Nanobody mutations against a MoaD/ThiS family protein, trial by trial

The target is a MoaD/ThiS family protein from Deltaproteobacteria bacterium, possibly one domain of it: MTSRKKRLSLRYVGHIAFLTGKSREAVELDETEDISDLIARLDERYPGLKDLFMPKGGVFNSRTGILVRRAGQPTFSVIDEGERVEDGDIITLW
The binder is a nanobody, and each chain is numbered sequentially as shown; the starting design is: QVQLVESGGGLVQAGGSLRLSCAASESISSFDFMGWFRQAPGPEREFVATIALSDGSTYYRNSVKGRFTISRDNAKNTVYLQMNNMKPEDTAVYYCAAARQLSGNPDDFKTYWGQGTQVTVSS

Structure prediction before any mutation:
Amino acid sequence: MTSRKKRLSLRYVGHIAFLTGKSREAVELDETEDISDLIARLDERYPGLKDLFMPKGGVFNSRTGILVRRAGQPTFSVIDEGERVEDGDIITLW
Amino acid sequence: QVQLVESGGGLVQAGGSLRLSCAASESISSFDFMGWFRQAPGPEREFVATIALSDGSTYYRNSVKGRFTISRDNAKNTVYLQMNNMKPEDTAVYYCAAARQLSGNPDDFKTYWGQGTQVTVSS
């Protein structure tokens, strides 16, 4: 009954790459975690990061973006903080 | 070698203002980004403000938005942080950082750091 993990490959671009000091990173989320949980986990590691995406009350910033590359599907933009992520997703934060 | 030298730190009364300067040893237009980070005792180093040097776009940590302004002077190879209406929670060592993409590899990103300047806000 333990939660399964999802392994994601992150790509950082622009201001996000500057803030994190990296271009790429792997992270693991619990099966039930979504994009907002990912951003929260990254903010713990890189304090201030969530403010670039969710400046007030979880509303996405129009000047940053999250792209998901998922096997068997066209790449898509995240427009909703509750967007699901799947194991093996490649996520670009720009 | 790239050197960044911060200045303008010190002691200020709550509600007061300070202006930090970060002088670079080369043209700041050679960087893609410059910005300010801060570290108080205990917590990790946190983002404060960034500026993209190609187009002047800026981002701020929410707790400083409206109070702090990042700006640049290309002629002086300097980036500034104007800090107004300062609060005790702004007390930290402030670090300047500059970064650029290394030629030949778009995934290679080099960040340079200053040595830091102490800012203390008394109540």
Every structure and every outcome described here was calculated by computer, not measured in a laboratory.

Trial 1: What happens to the starting design when Y59 in CDR2 becomes glutamate, Y59E?

Prediction: The mutation is expected to help. In the starting design, the binder's Y59 packs against the target's H15, L52 and T64 and hydrogen-bonds to the backbone of R63. E59 keeps the contacts with H15 and L52, gives up T64, and forms a salt bridge with R63. Pairing a negative side chain with a positive one probably accounts for the gain. Y59E is carried forward as the best design so far.

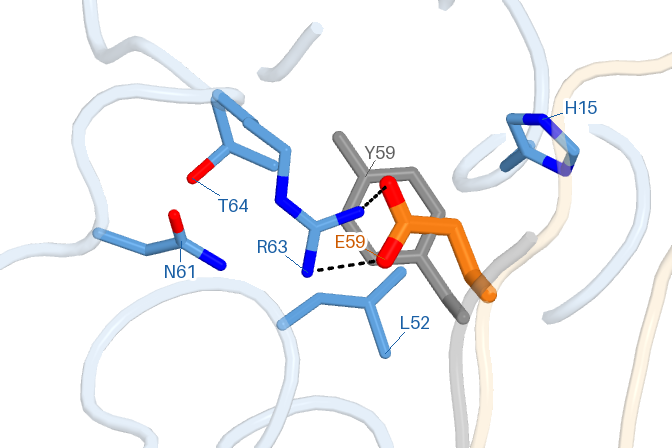
Close-up of Y59E with the old side chain in gray, the new one in orange and target residues, including H15, L52 and R63, in blue. Throughout, dashed lines are the polar contacts of just the one model drawn; the text counts only contacts that most of the models share.

Trial 2: Two CDR3 residues change together, A98I and D107N. Does the pair improve on the best design so far?

Prediction: The pair is predicted to be neutral, so it is not adopted. Residue 98 only grazes the target's F18, as alanine or as isoleucine. D107 hydrogen-bonds to S23 and forms a salt bridge with R24. Asparagine has no charge to keep that bridge, but N107 packs on V13 and S23 and hydrogen-bonds to the backbone of G14, while the binder's D108 picks up a hydrogen bond to S23. These gains may offset the loss.

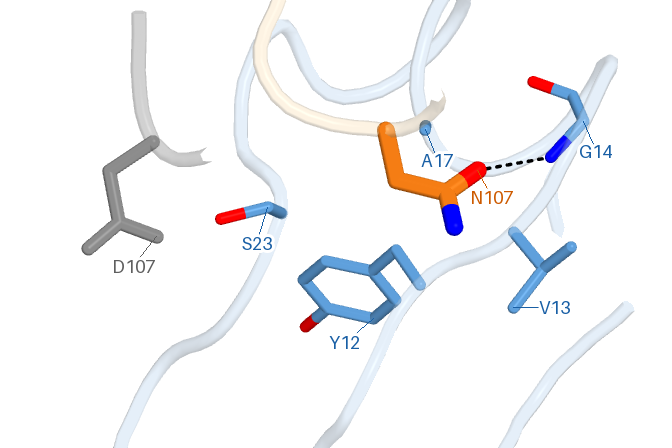
Close-up of D107N, with the old binder laid onto the new pose, near target residues V13, G14 and S23.

Trial 3: Would tryptophan serve at two positions at once, F33W in CDR1 and D107W in CDR3?

Prediction: Predicted binding is far weaker, and the best design so far stands. The whole binder shifts on the target. W33 still packs on H15 and F18 but leaves G14, and W107 lands on V13, L67 and T92. S57 in CDR2 also loses its hydrogen bond to H15. One likely cost is the salt bridge to the target's R24, which uncharged tryptophan cannot make, though the trial does not separate the two mutations.

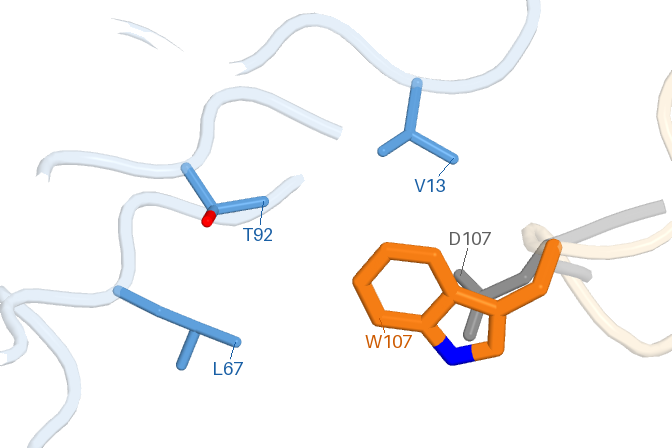
Close-up of D107W, with the old binder laid onto the new pose, near target residues V13, L67 and T92.

Trial 4: F33Y in CDR1 adds a hydroxyl, and A99F in CDR3 puts a large ring where there was a methyl group. What does the pair do?

Prediction: Together they are predicted to be beneficial, and both are carried forward. Y33 keeps the packing of F33 on the target's G14, H15 and F18 and adds a hydrogen bond to the backbone of H15. A99 touches only F18, whereas F99 reaches G14, A17 and F18. Some contacts are lost, among them the hydrogen bond from S57 to H15. The larger nonpolar surface at 99 plausibly contributes, but the pair was tried only as a pair.

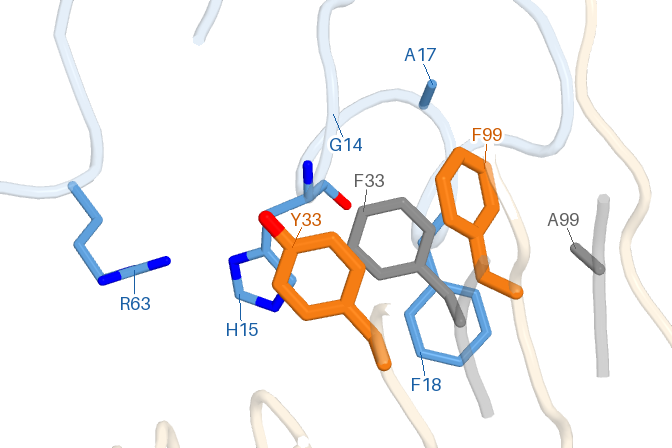
Close-up of F33Y and A99F near target residues G14, H15, A17 and F18.

Trial 5: In the new best design so far, how do F99R and T111W, both in CDR3, fare?

Prediction: This pair is expected to hurt badly, and it is dropped. Before the change, F99 packs on the target's G14, A17 and F18, and T111 packs on F18. Afterwards the model settles on no clear placement for the binder, so the new contacts cannot be read. Putting a charged arginine where a nonpolar ring sat is a plausible part of the trouble.

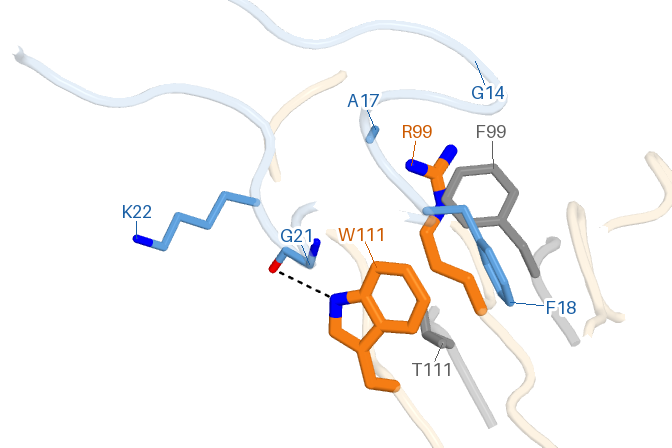
Close-up of F99R and T111W near target residues G14, A17 and F18.

Trial 6: What if M34V in CDR1 is joined by T50I in CDR2?

Prediction: No real change is foreseen, and the best design so far is kept. Residue 34 touches the target's F18 only lightly, before and after. T50 hydrogen-bonds to H15 and packs on H15 and F18; I50, whose side chain cannot hydrogen-bond, keeps only F18. The binder's F99 also loses G14. The contacts do not show why these losses cost so little.

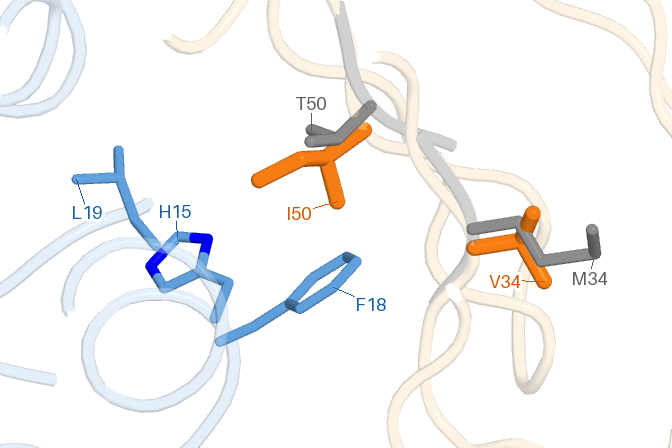
Close-up of T50I and M34V near target residues H15, F18 and L19.

Trial 7: D107N returns, this time alone and in the current best design. Does it behave as it did beside A98I?

Prediction: It does not; here the mutation is predicted to be strongly deleterious. D107 hydrogen-bonds and packs against the target's S23 and forms a salt bridge with R24. With N107 the model finds no dependable placement. Losing the negative charge that faces R24 is a likely cost, but the same swap was neutral earlier, in a different design and with a partner mutation. The contacts do not explain the difference.

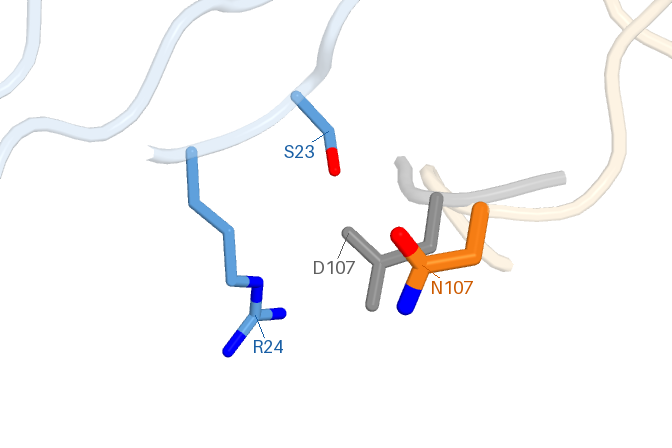
Close-up of D107N, with the variant laid onto the earlier design's pose, near target residues S23 and R24.

Trial 8: Two contact residues shrink, Y33T in CDR1 and E59S in CDR2. Can the interface spare them?

Prediction: Apparently not, as predicted binding is much weaker. Y33 packs on the target's G14, H15 and F18 and hydrogen-bonds to the backbone of H15. T33 keeps F18 and makes a hydrogen bond to H15, but loses G14. E59 packs on H15 and L52, while S59 holds no lasting contact. Smaller side chains covering less of the target would fit this result, with the blame unassigned between them.

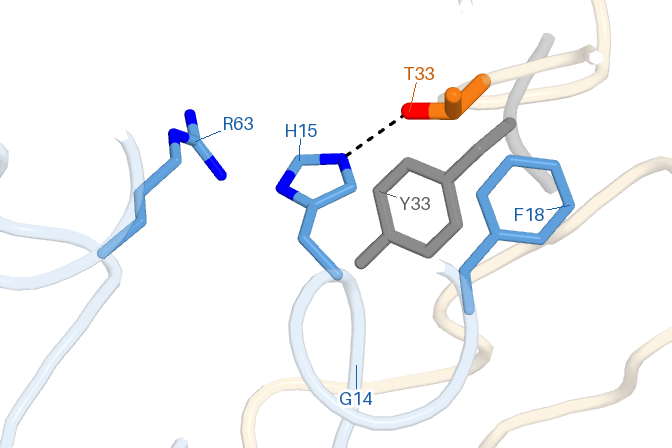
Close-up of Y33T near target residues G14, H15, F18 and R63.

Trial 9: Y33W enlarges the ring in CDR1 while F99V trims the side chain in CDR3. Is that a fair exchange?

Prediction: The exchange is expected to hurt a great deal, and the best design so far stays as it was. Y33 and F99 both pack on the target's G14 and F18, with Y33 also on H15 and F99 also on A17. The variant has no reliable modelled placement, so its contacts say little. Valine is smaller than phenylalanine and has no ring, which may matter, but W33 changed at the same time.

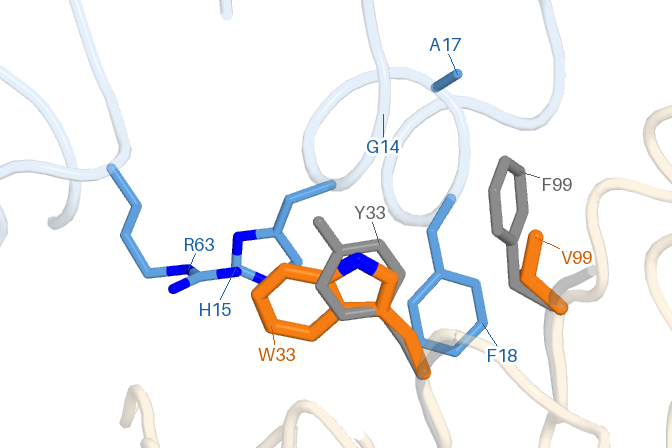
Close-up of Y33W and F99V, with the variant laid onto the earlier design's pose, near target residues G14, H15, A17 and F18.

Trial 10: F109Y and T111V sit close together in CDR3. What follows from changing both?

Prediction: The outcome is strongly deleterious by prediction. F109 packs on the target's A17, G21, K22 and S23. Y109 swaps that packing for hydrogen bonds to the backbone of G21 and K22. V111 still packs on F18, as T111 does, and Y33 loses its hydrogen bond to the backbone of H15. The new polar contacts probably do not repay the lost packing, though T111V may share the cost.

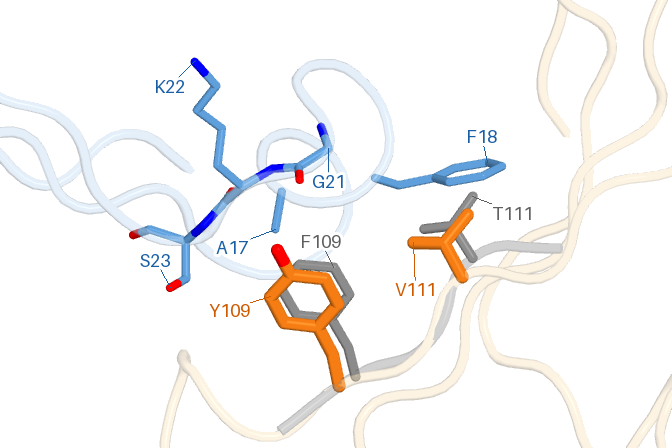
Close-up of F109Y and T111V near target residues A17, F18, G21, K22 and S23.

Trial 11: F109Y appears again, now with T50S in CDR2. Does the new partner alter the picture?

Prediction: Predicted binding is again far weaker, and neither mutation is kept. T50 hydrogen-bonds to the target's H15 and packs on H15 and F18, while F109 packs on A17, G21, K22 and S23. No trustworthy placement emerges for the variant, so the contacts give no reason. Serine is slightly smaller than threonine and tyrosine more polar than phenylalanine; either could contribute.

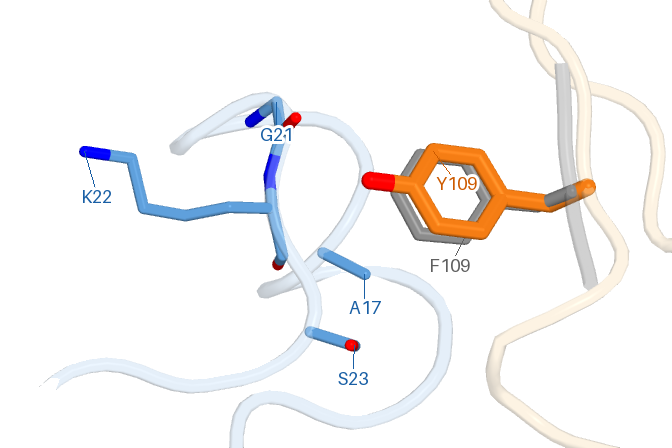
Close-up of F109Y, with the variant laid onto the earlier design's pose, near target residues A17, G21, K22 and S23.

Trial 12: S57D adds a negative charge in CDR2 as F99S removes a ring in CDR3. Which way does the balance tip?

Prediction: Neither way; the pair is predicted to be neutral and is not carried forward. S57 merely brushes the target's R63, whereas D57 hydrogen-bonds to H15. F99 packs on G14, A17 and F18, and S99 keeps F18 alone. Y33 and T111 each lose a contact as well. The new hydrogen bond may compensate for lost nonpolar packing, but the two effects are not separated.

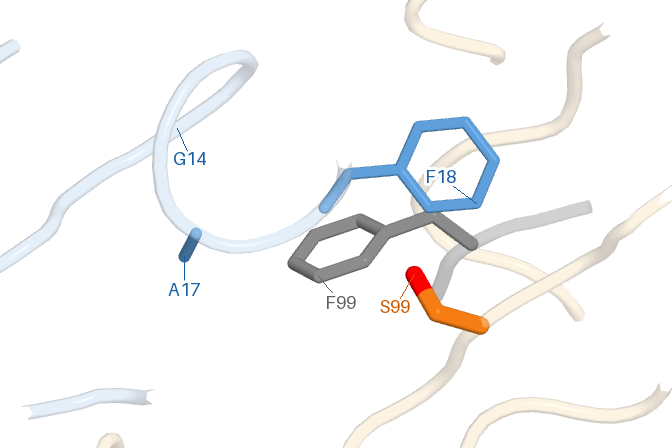
Close-up of F99S near target residues G14, A17 and F18.

Trial 13: E59Y restores the starting residue in CDR2, and T111I makes a CDR3 side chain fully nonpolar. What is the result?

Prediction: The pair is expected to help, and it becomes the best design so far. E59 packs on the target's H15 and L52; Y59 packs on both and on R63. I111 packs on F18, as T111 does. The binder's R61 gains packing on G48, while Y33 loses its hydrogen bond to the backbone of H15. Extra nonpolar surface is a reasonable explanation, but which mutation matters more is unknown.

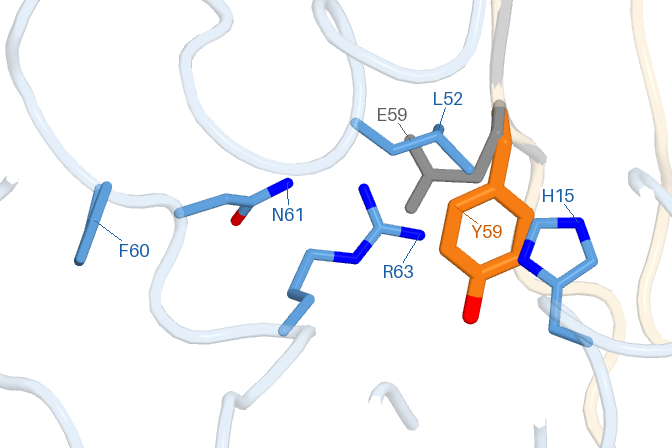
Close-up of E59Y near target residues H15, L52 and R63.

Trial 14: In this newest design, can Y33S in CDR1 and F99H in CDR3 replace two aromatic residues?

Prediction: The double mutation is predicted to be deleterious. Y33 packs on the target's G14, H15 and F18, but S33 reaches only F18. F99 packs on G14, A17 and F18, and H99 loses A17. Less nonpolar surface against this patch probably weakens the predicted fit. The best design so far is unchanged.

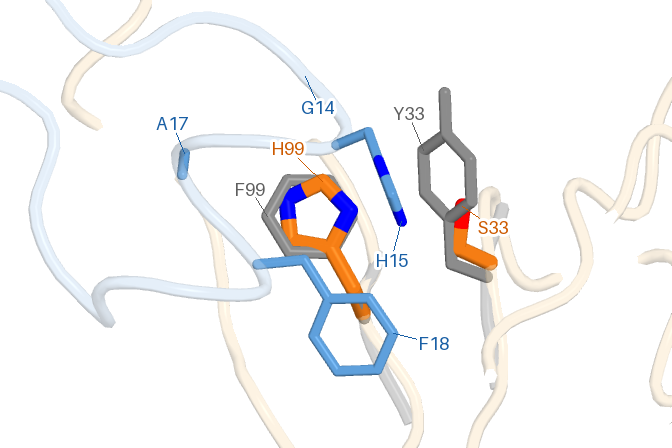
Close-up of F99H and Y33S near target residues G14, H15, A17 and F18.

Trial 15: F99R is now tried without a partner. What does arginine do there by itself?

Prediction: It is expected to hurt, so F99 stays. R99 hydrogen-bonds to the backbone of the target's G14 and still packs on F18, but the packing on A17 is gone. Y33 even regains its hydrogen bond to the backbone of H15. These polar gains evidently do not rescue the prediction, perhaps because a charged side chain suits this nonpolar patch poorly.

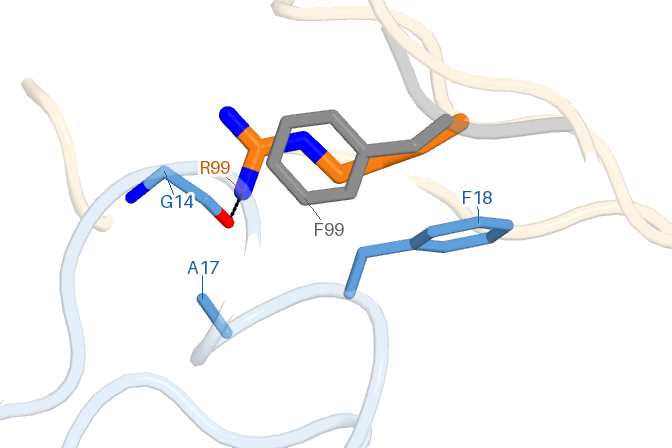
Close-up of F99R near target residues G14, A17 and F18.

Trial 16: Two neighbouring alanines in CDR3 grow larger, A97E and A98F. Is there room for them?

Prediction: Predicted binding is weaker, and the binder takes up a different pose. A97 packs on the target's F18, while E97 only skims Y12 and V13. A98 brushes F18, and F98 finds no stable contact at all. A charged glutamate is a poor replacement for a small nonpolar residue against F18, though F98 may be equally to blame. Both alanines remain.

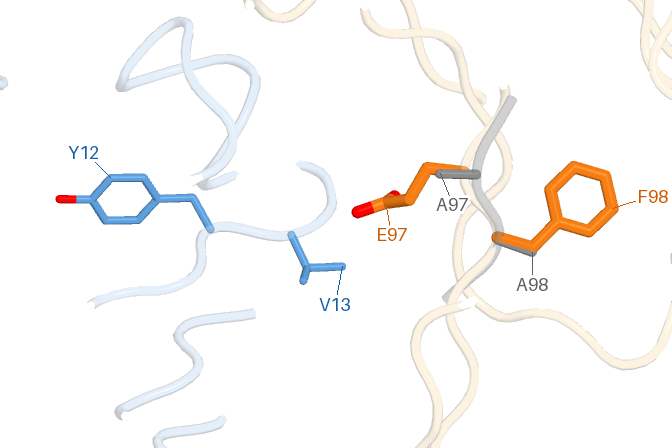
Close-up of A97E and A98F, with the old binder laid onto the new pose, near target residues Y12 and V13.

Trial 17: CDR1 takes two adjacent mutations, Y33Q and M34P. How well are they tolerated?

Prediction: Poorly, with a large predicted loss. Q33 keeps the target's H15 and F18 but gives up G14, and residue 34 touches F18 lightly either way. Elsewhere, the binder's F47 loses G48 and L52, and T50 loses its hydrogen bond to H15. Glutamine lacks tyrosine's ring, and proline can disturb the backbone, so either might be responsible. The best design so far holds.

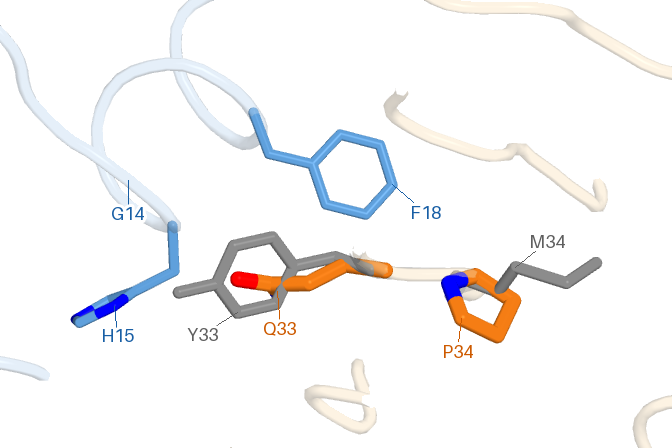
Close-up of Y33Q and M34P near target residues G14, H15 and F18.

Trial 18: F99V and F109W alter two CDR3 aromatics, one made smaller and one larger. Do they work together?

Prediction: The pair is predicted to be strongly deleterious and is set aside. F99 packs on the target's G14, A17 and F18, and F109 on A17, G21, K22 and S23. The model offers no firm placement for the variant, so its contacts explain nothing. A change of size at two packed positions is a plausible cause, shared in unknown proportion.

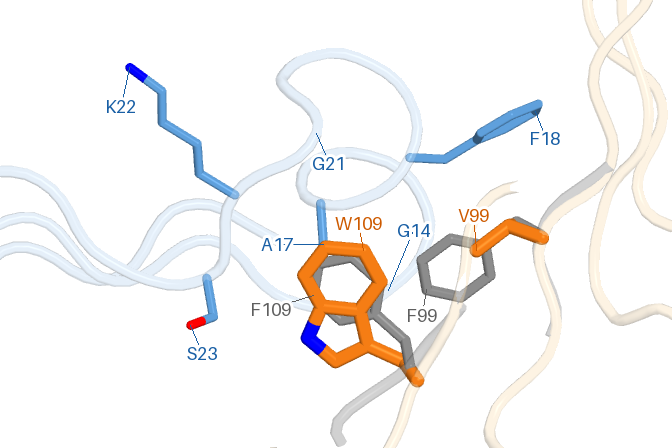
Close-up of F109W and F99V, with the variant laid onto the earlier design's pose, near target residues G14, A17, F18, G21, K22 and S23.

The overall best is the design from trial 13. It differs from the start by F33Y, A99F and T111I, with Y59 back in place, and its predicted binding is far stronger than the starting design's: QVQLVESGGGLVQAGGSLRLSCAASESISSFDYMGWFRQAPGPEREFVATIALSDGSTYYRNSVKGRFTISRDNAKNTVYLQMNNMKPEDTAVYYCAAFRQLSGNPDDFKIYWGQGTQVTVSS

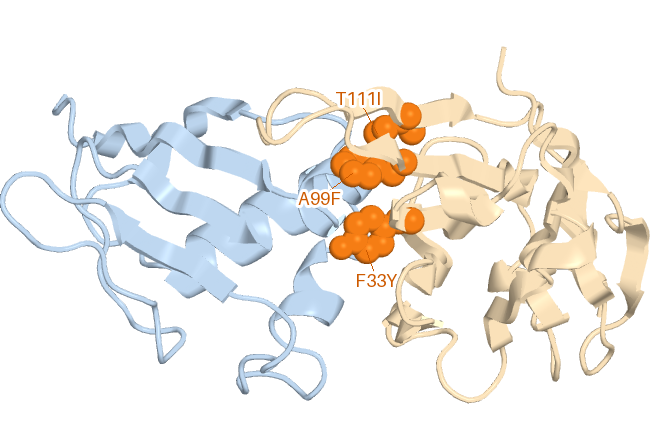
The whole final complex, with the target in pale blue, the binder in pale orange and the side chains that differ from the start as orange spheres.

What does this target want from a binder? The predictions favor aromatic side chains against the patch formed by the target's G14, H15, A17 and F18. At 33, phenylalanine and tyrosine both serve, while tryptophan, threonine, serine and glutamine all appear in losing pairs. At 99, phenylalanine is favored; arginine loses even alone, and only serine, paired with S57D, breaks even. Position 109 seems to want phenylalanine over A17, G21, K22 and S23, since tyrosine and tryptophan fall short, though never tested alone. Isoleucine at 111 looks suitable against F18, but it arrived with E59Y.

Charge belongs near the target's R24, where D107 is the safer choice; asparagine was neutral once and costly once. Position 59 accepts tyrosine or glutamate beside H15, L52 and R63. T50 offers a hydrogen bond to H15, although isoleucine, paired with M34V, was neutral. Small residues at 97 and 98 look prudent, given the loss with A97E and A98F together. The framework residues F37, E44, E46, F47 and N62 also touch the target, but no trial changed them. Above all, the predictions advise against placing charge at 99 or trimming the aromatic residues that cover F18.